Q: Which surface does the binder cover on this target, a DNA-binding MarR family transcriptional regulator from Actinoplanes?
Target: MDSLALENQVCFALTVATRHVVGLYRPLLAEVNLTHPQYLVLVALWQHGPLSVRRLGDLLHLDSGTLSPLVKRLEAAHYLRRERDPADERKVIITVTSEGEALRRRVEPMSSAAREHLGLSAEDTEQLQAVLSKLTAVSRFD
Starting nanobody: DVQLQESGGGLVQAGGSLRLSCAASGSIDSFYSVGWWRQAPGKEREFVARIYSNGATNLADSVKGRFTISIDSAENTLALQMNRLKPEDTAVYYCFAYRSRDYWGQGTQVTVSS

A: It covers a helix end and loop from target Trp46 to Pro50, neighbouring strands, and a charged helix bearing Glu101, Arg104, Arg105 and Glu108. Numbering is sequential along each chain, without antibody conventions. Every structure and binding effect here is computed, with nothing measured.

Q: Each mutant is compared with the working design, the best so far. How does p.Tyr32Ile + p.Tyr52Thr + p.Ser100Asn affect recognition?

A: Predicted recognition suffers badly. In the starting binder, Tyr32 in CDR1 rests on target Gln47, Tyr52 in CDR2 lies across target His48, Gly49 and Pro50, and Ser100 in CDR3 grazes target Glu108. The mutant has no reliable pose. Losing two broad rings is a plausible cause, though the swaps cannot be separated.

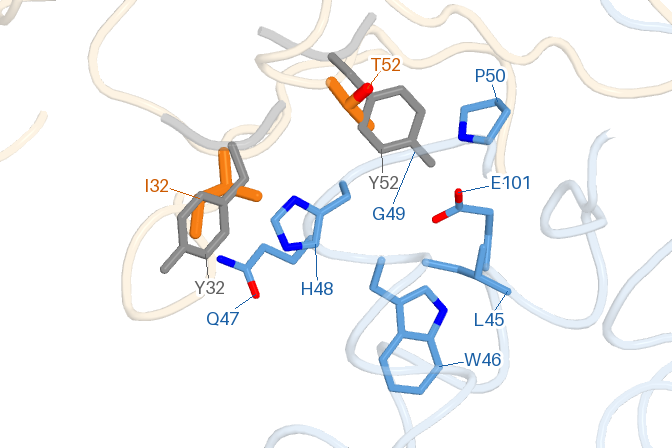
Swaps p.Tyr52Thr + p.Tyr32Ile near target Gln47 to Pro50, overlaid on the earlier pose, with old side chains gray, new ones orange and target residues blue. Here and below, any dashes link polar atoms that lie close in one sampled model; the discussion ignores those that don't recur across predictions.

Q: After p.Asn58Tyr + p.Leu59His + p.Phe96His, does the binder attach better?

A: No, it is predicted to attach less well. Binder Asn58 in CDR2 hydrogen-bonds to the backbone of target Val96, while Leu59 and CDR3's Phe96 only brush target Arg81 and Arg104, respectively. A bulky tyrosine may not reproduce that bond, but the mutant's placement is uncertain and any of the three could be responsible.

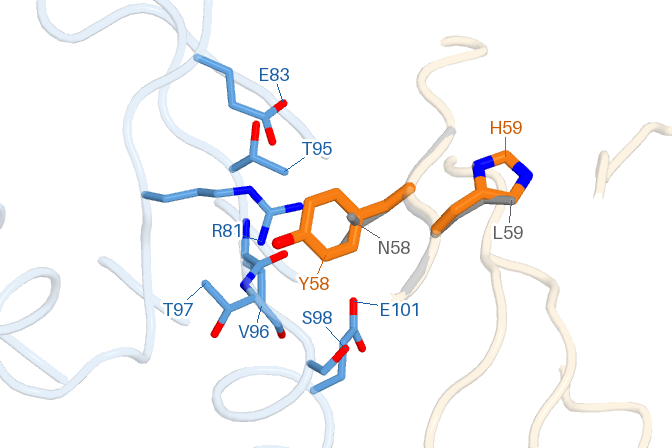
Swaps p.Asn58Tyr + p.Leu59His on the earlier pose, near target Arg81, Thr95 and Val96.

Q: What's the binding outcome of p.Tyr52Ile?

A: A large predicted reduction, with no dependable pose. Isoleucine keeps hydrophobic character but lacks the flat ring that covers target His48 to Pro50. Aromatic faces pack well against proline and the backbone exposed by glycine, so shape probably matters here.

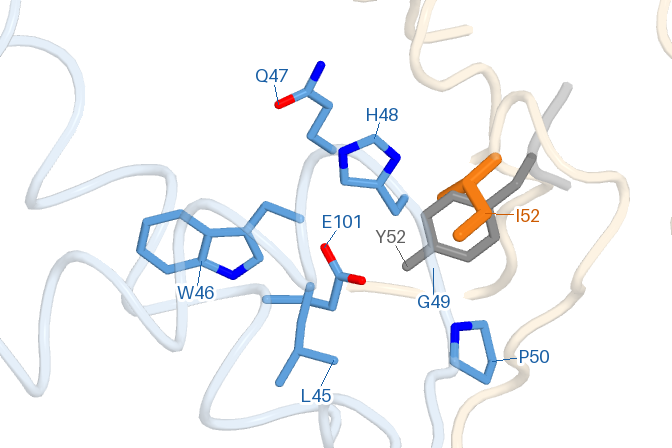
Swap p.Tyr52Ile on the earlier pose, beside target His48, Gly49 and Pro50.

Q: Consider p.Tyr52Val. Does it raise, lower or preserve binding?

A: It lowers predicted binding sharply. Valine is smaller still and presumably cannot span the target loop that tyrosine covers. No trustworthy complex emerges.

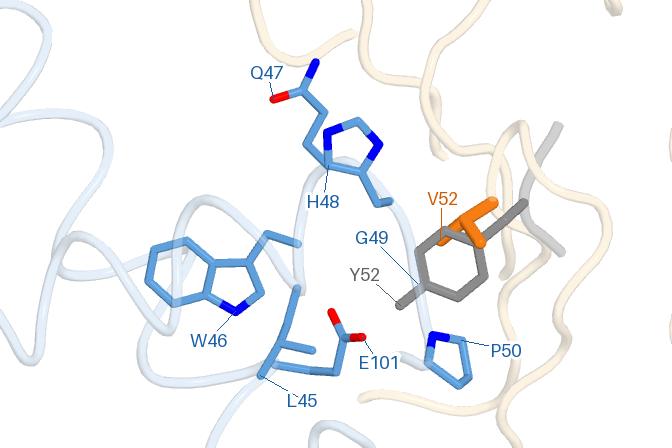
Swap p.Tyr52Val on the earlier pose, facing target His48 to Pro50.

Q: Give a verdict on p.Tyr32Leu: tighter, looser or the same?

A: Looser, as modelled. Binder Tyr32 leans on target Gln47, and with leucine the pose becomes uncertain. A ring may offer the glutamine a better surface than a branched aliphatic chain does.

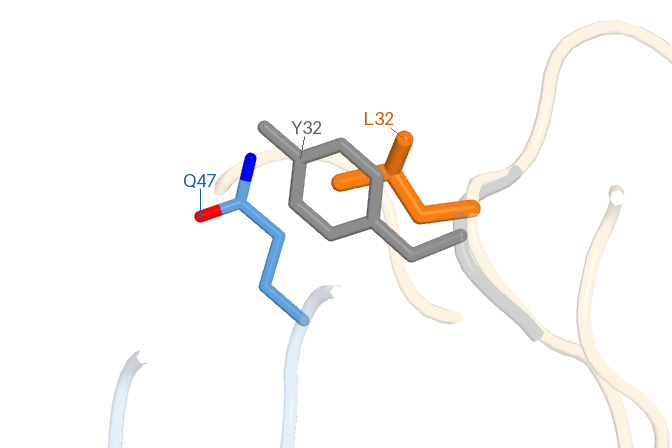
Swap p.Tyr32Leu next to target Gln47.

Q: Would replacing the working design with the p.Asn54Asp mutant improve our hit?

A: No, it is a major predicted setback, leaving no credible pose. Binder Asn54 in CDR2 only skims target His48, so that contact hardly explains the size of the effect. Aspartate adds negative charge and removes a hydrogen-bond donor, either of which might be unwelcome beside this loop.

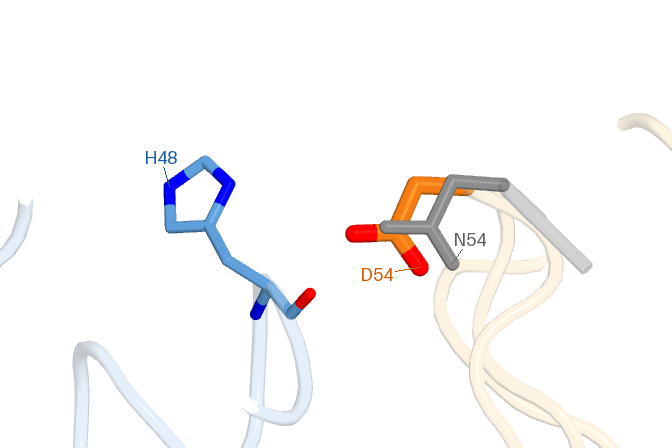
Swap p.Asn54Asp on the earlier pose, near target His48.

Q: What does p.Tyr32Trp + p.Phe96Ile + p.Arg101Lys do to recognition?

A: Predicted recognition improves, and this becomes the working design. Binder Trp32 keeps the packing on target Gln47. Ile96 and Lys101 make no persistent target contact, whereas Phe96 grazes target Arg104 and Arg101 lies against target Glu108. Elsewhere, binder Asn58 gains packing on target Thr95, and binder Tyr98 loses it on target Trp46. The larger ring may help, but no single swap can take the credit.

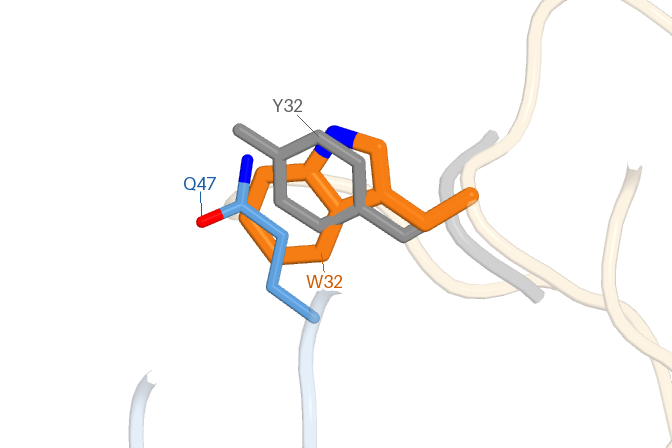
Swap p.Tyr32Trp against target Gln47.

Q: Does the binder attach better with p.Tyr52Leu + p.Ala56Val + p.Asn58Asp?

A: No, far less well in the prediction, and it cannot be placed with confidence. All three sites are in CDR2. In the working design, Tyr52 covers the target loop, Ala56 sits on target Pro50, and Asn58 packs on target Thr95 while hydrogen-bonding to Arg81 and the Val96 backbone. Losing Tyr52 could be enough, though valine may also crowd the proline and aspartate cannot donate a side-chain hydrogen bond.

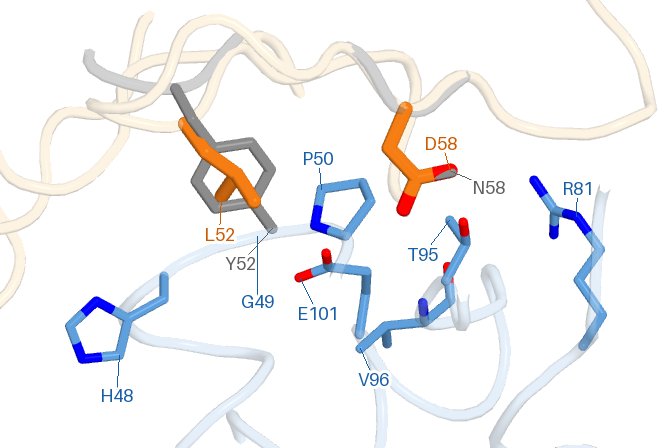
Swaps p.Tyr52Leu + p.Asn58Asp on the earlier pose, with target Pro50, Arg81 and Val96.

Q: What's the outcome of p.Asp102Gln?

A: A steep reduction in computed binding. Binder Asp102 in CDR3 forms a salt bridge with target Arg104, and the glutamine mutant finds no convincing pose. Glutamine is polar but neutral and longer, which suggests that a well-placed negative charge matters here.

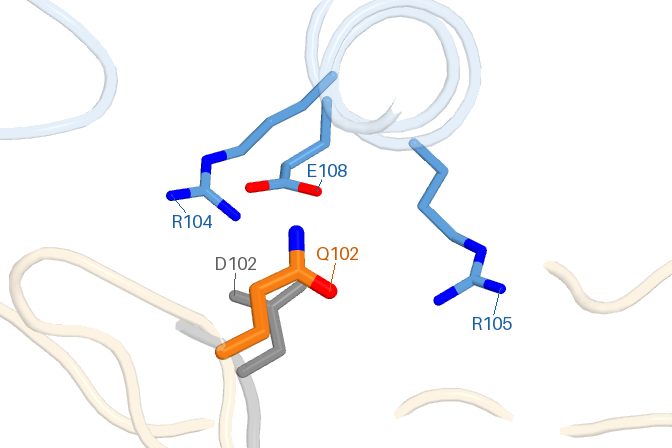
Swap p.Asp102Gln beside target Arg104, Arg105 and Glu108.

Q: Does p.Arg99Lys raise, lower or preserve binding?

A: It preserves predicted binding, and the working design stays. Either residue at this CDR3 position makes only glancing contact with target Arg104. Keeping the charge at such a peripheral site seems to change little.

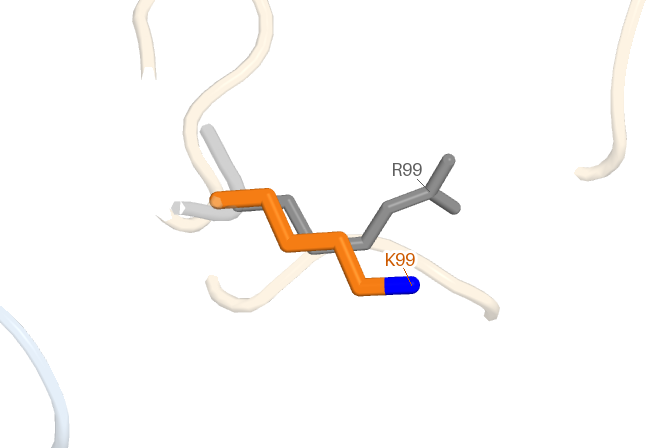
Swap p.Arg99Lys, with no target residue near enough to draw.

Q: Tighter, looser or the same for p.Arg50Pro + p.Thr57Asn + p.Asn58Leu?

A: About the same, as computed, so these CDR2 swaps are not kept. Binder Arg50 hydrogen-bonds to the target Trp46 backbone and pairs with Glu101, but sits near the like-charged target Arg104. Proline merely brushes Glu101. Position 57 loses its faint contact with target Pro50, and Leu58 trades hydrogen bonds for light touches.

Meanwhile, binder Tyr52 gains a hydrogen bond to target Glu101, though it stops packing on His48. Binder Asn54 bonds to the target His48 backbone, and binder Tyr98 regains target Trp46. Gains and losses may cancel.

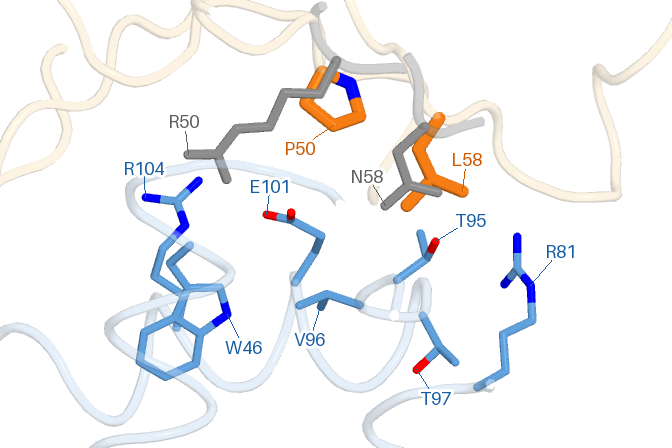
Swaps p.Asn58Leu + p.Arg50Pro among target Trp46, Val96, Glu101 and Arg104.

Q: Would moving to the p.Arg50His mutant improve our hit?

A: Yes, it is a large predicted improvement and becomes the working design. Histidine gives up arginine's salt bridge and its bond to target Trp46, but packs on and hydrogen-bonds to target Glu101. Being shorter and mostly neutral, it probably eases repulsion from target Arg104.

The three neighbouring contacts seen with proline return: binder Tyr52 to target Glu101, Asn54 to the His48 backbone, and Tyr98 to Trp46. This suggests that removing arginine lets the surfaces settle together. Here the binder also keeps Asn58's bonds and Tyr52's packing on His48.

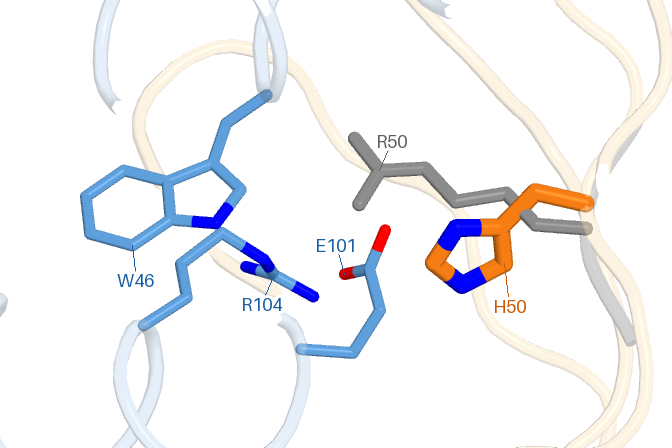
Swap p.Arg50His with target Trp46, Glu101 and Arg104.

Q: How does p.Thr57Leu affect recognition?

A: Modelled recognition suffers greatly. Both residues just graze target Pro50, and the only new contact puts binder Asp102 near the like-charged target Glu108. The contacts do not explain so large a drop. Threonine might support the shape of CDR2.

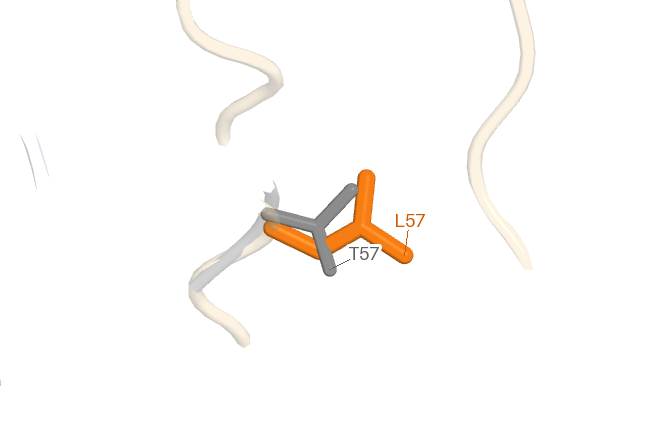
Swap p.Thr57Leu, with no target residue within drawing range.

Q: After p.Tyr52Met, does the binder attach better?

A: No, it is expected to attach much less well, with no settled pose. Binder Tyr52 now both covers the target loop and hydrogen-bonds to target Glu101. Methionine has length, but neither the flat face nor the hydroxyl suited to those jobs.

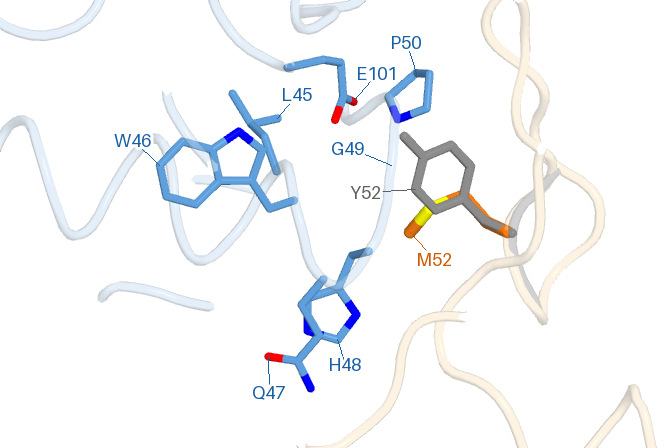
Swap p.Tyr52Met on the earlier pose, near target His48 to Pro50 and Glu101.

Q: What's the binding outcome of p.Tyr52Val + p.Asn54Lys + p.Tyr98Leu?

A: A large predicted reduction. The swaps remove binder Tyr52, the Asn54 that bonds to the target His48 backbone, and the CDR3 Tyr98 that packs on target Trp46 and Arg104. The resulting pose is unreliable. Valine at 52 is very costly by itself in the starting design, so this says little about the other two.

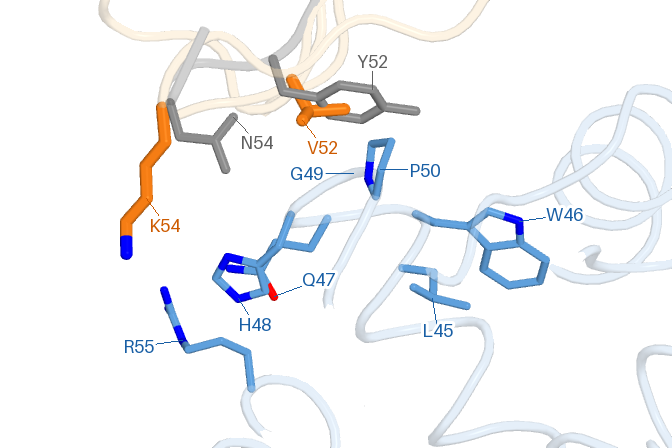
Swaps p.Tyr52Val + p.Asn54Lys on the earlier pose, along target Trp46 to Pro50.

Q: Consider p.Trp32His + p.His50Arg + p.Asn58Phe. Is binding raised, lowered or preserved?

A: Greatly lowered, by prediction, with no clear placement. The ring on target Gln47 shrinks, arginine replaces the histidine on target Glu101, and phenylalanine cannot make asparagine's side-chain hydrogen bonds to the target strands. Undoing the favourable swap at 50 probably contributes, though the shares are unknown.

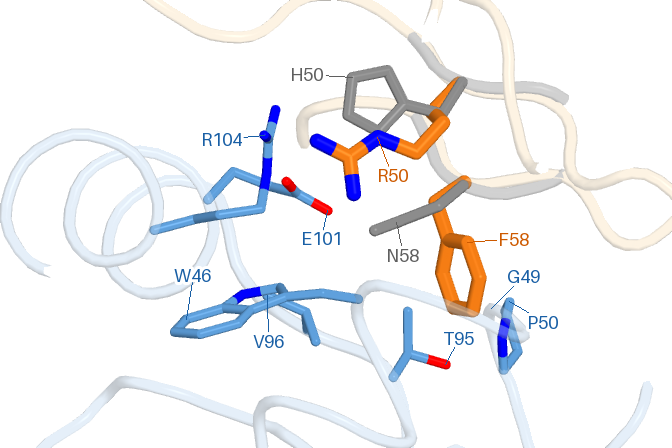
Swaps p.Asn58Phe + p.His50Arg on the earlier pose, near target Val96, Glu101 and Arg104.

Q: What is the verdict on p.Tyr52Lys?

A: Much looser, as predicted, and the pose is in doubt. Lysine could in principle pair with target Glu101, but a flexible charged chain seems a poor substitute for a ring lying across target His48 to Pro50.

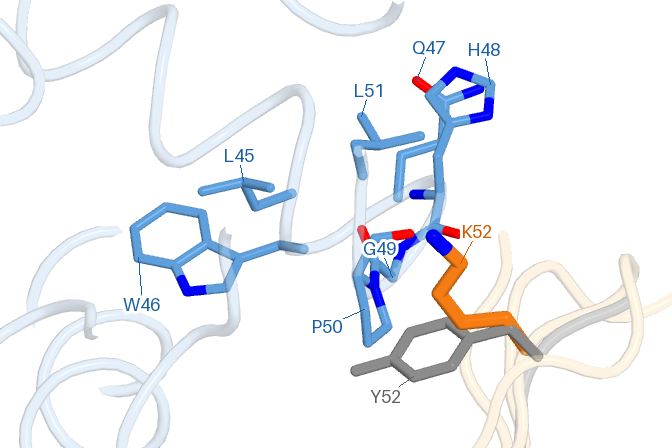
Swap p.Tyr52Lys on the earlier pose, beside target His48, Gly49 and Pro50.

Q: Would the p.Tyr52Phe + p.Ile96Leu + p.Ser100Thr mutant improve our hit?

A: No, it is a severe predicted setback without a well-defined pose. Phenylalanine keeps the ring but lacks the hydroxyl that reaches target Glu101. In the working design, binder Ile96 and Ser100 only skim target Arg104 and Glu108, respectively. The hydroxyl is the natural suspect, but the CDR3 swaps could also matter.

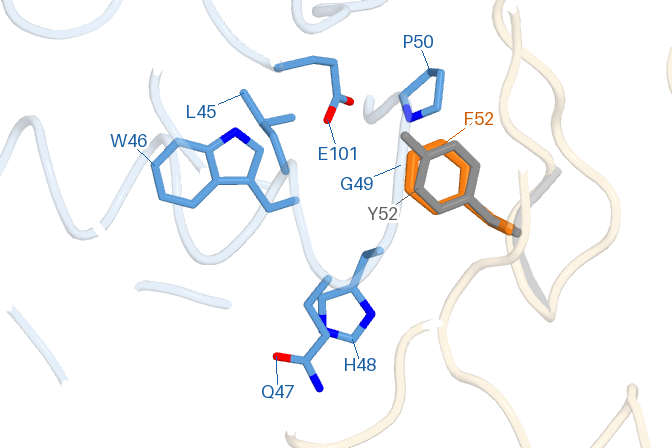
Swap p.Tyr52Phe on the earlier pose, with target His48 to Pro50 and Glu101.

Q: Which design comes out best overall?

A: The one carrying p.Tyr32Trp + p.Arg50His + p.Phe96Ile + p.Arg101Lys. It is predicted to bind far better than the start, although confidence in its interface is only moderate.
Final nanobody: DVQLQESGGGLVQAGGSLRLSCAASGSIDSFWSVGWWRQAPGKEREFVAHIYSNGATNLADSVKGRFTISIDSAENTLALQMNRLKPEDTAVYYCIAYRSKDYWGQGTQVTVSS

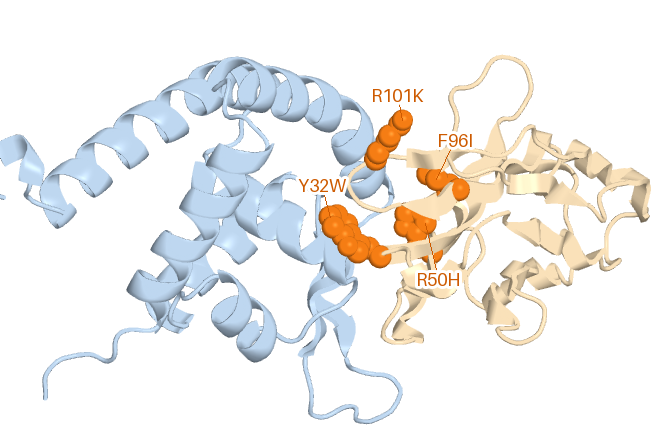
The final complex, with the target pale blue, the binder pale orange and side chains that differ from the start as orange spheres.

Q: What does this target want from a binder?

A: The predictions favor tyrosine at binder position 52, covering target His48 to Pro50, and compact histidine at 50, with both hydrogen-bonding to target Glu101. They favor Asp102 opposite target Arg104, a large aromatic at 32 against target Gln47, and Asn54 by the His48 backbone.

Binder Asn58 on the strands and Tyr98 on target Trp46 and Arg104 also carry the modelled interface, though neither is swapped alone. Framework residues add untested support: Trp37, Phe47 and Trp104 pack on the target's charged helix, and Lys64 pairs with target Glu83.

The predictions argue against replacing binder Tyr52, and against arginine at 50, neutral glutamine at 102, aspartate at 54, or leucine at 32 or 57. Overall, they favor rings on the target's loop region and short polar side chains that meet its charges without bringing like charges together.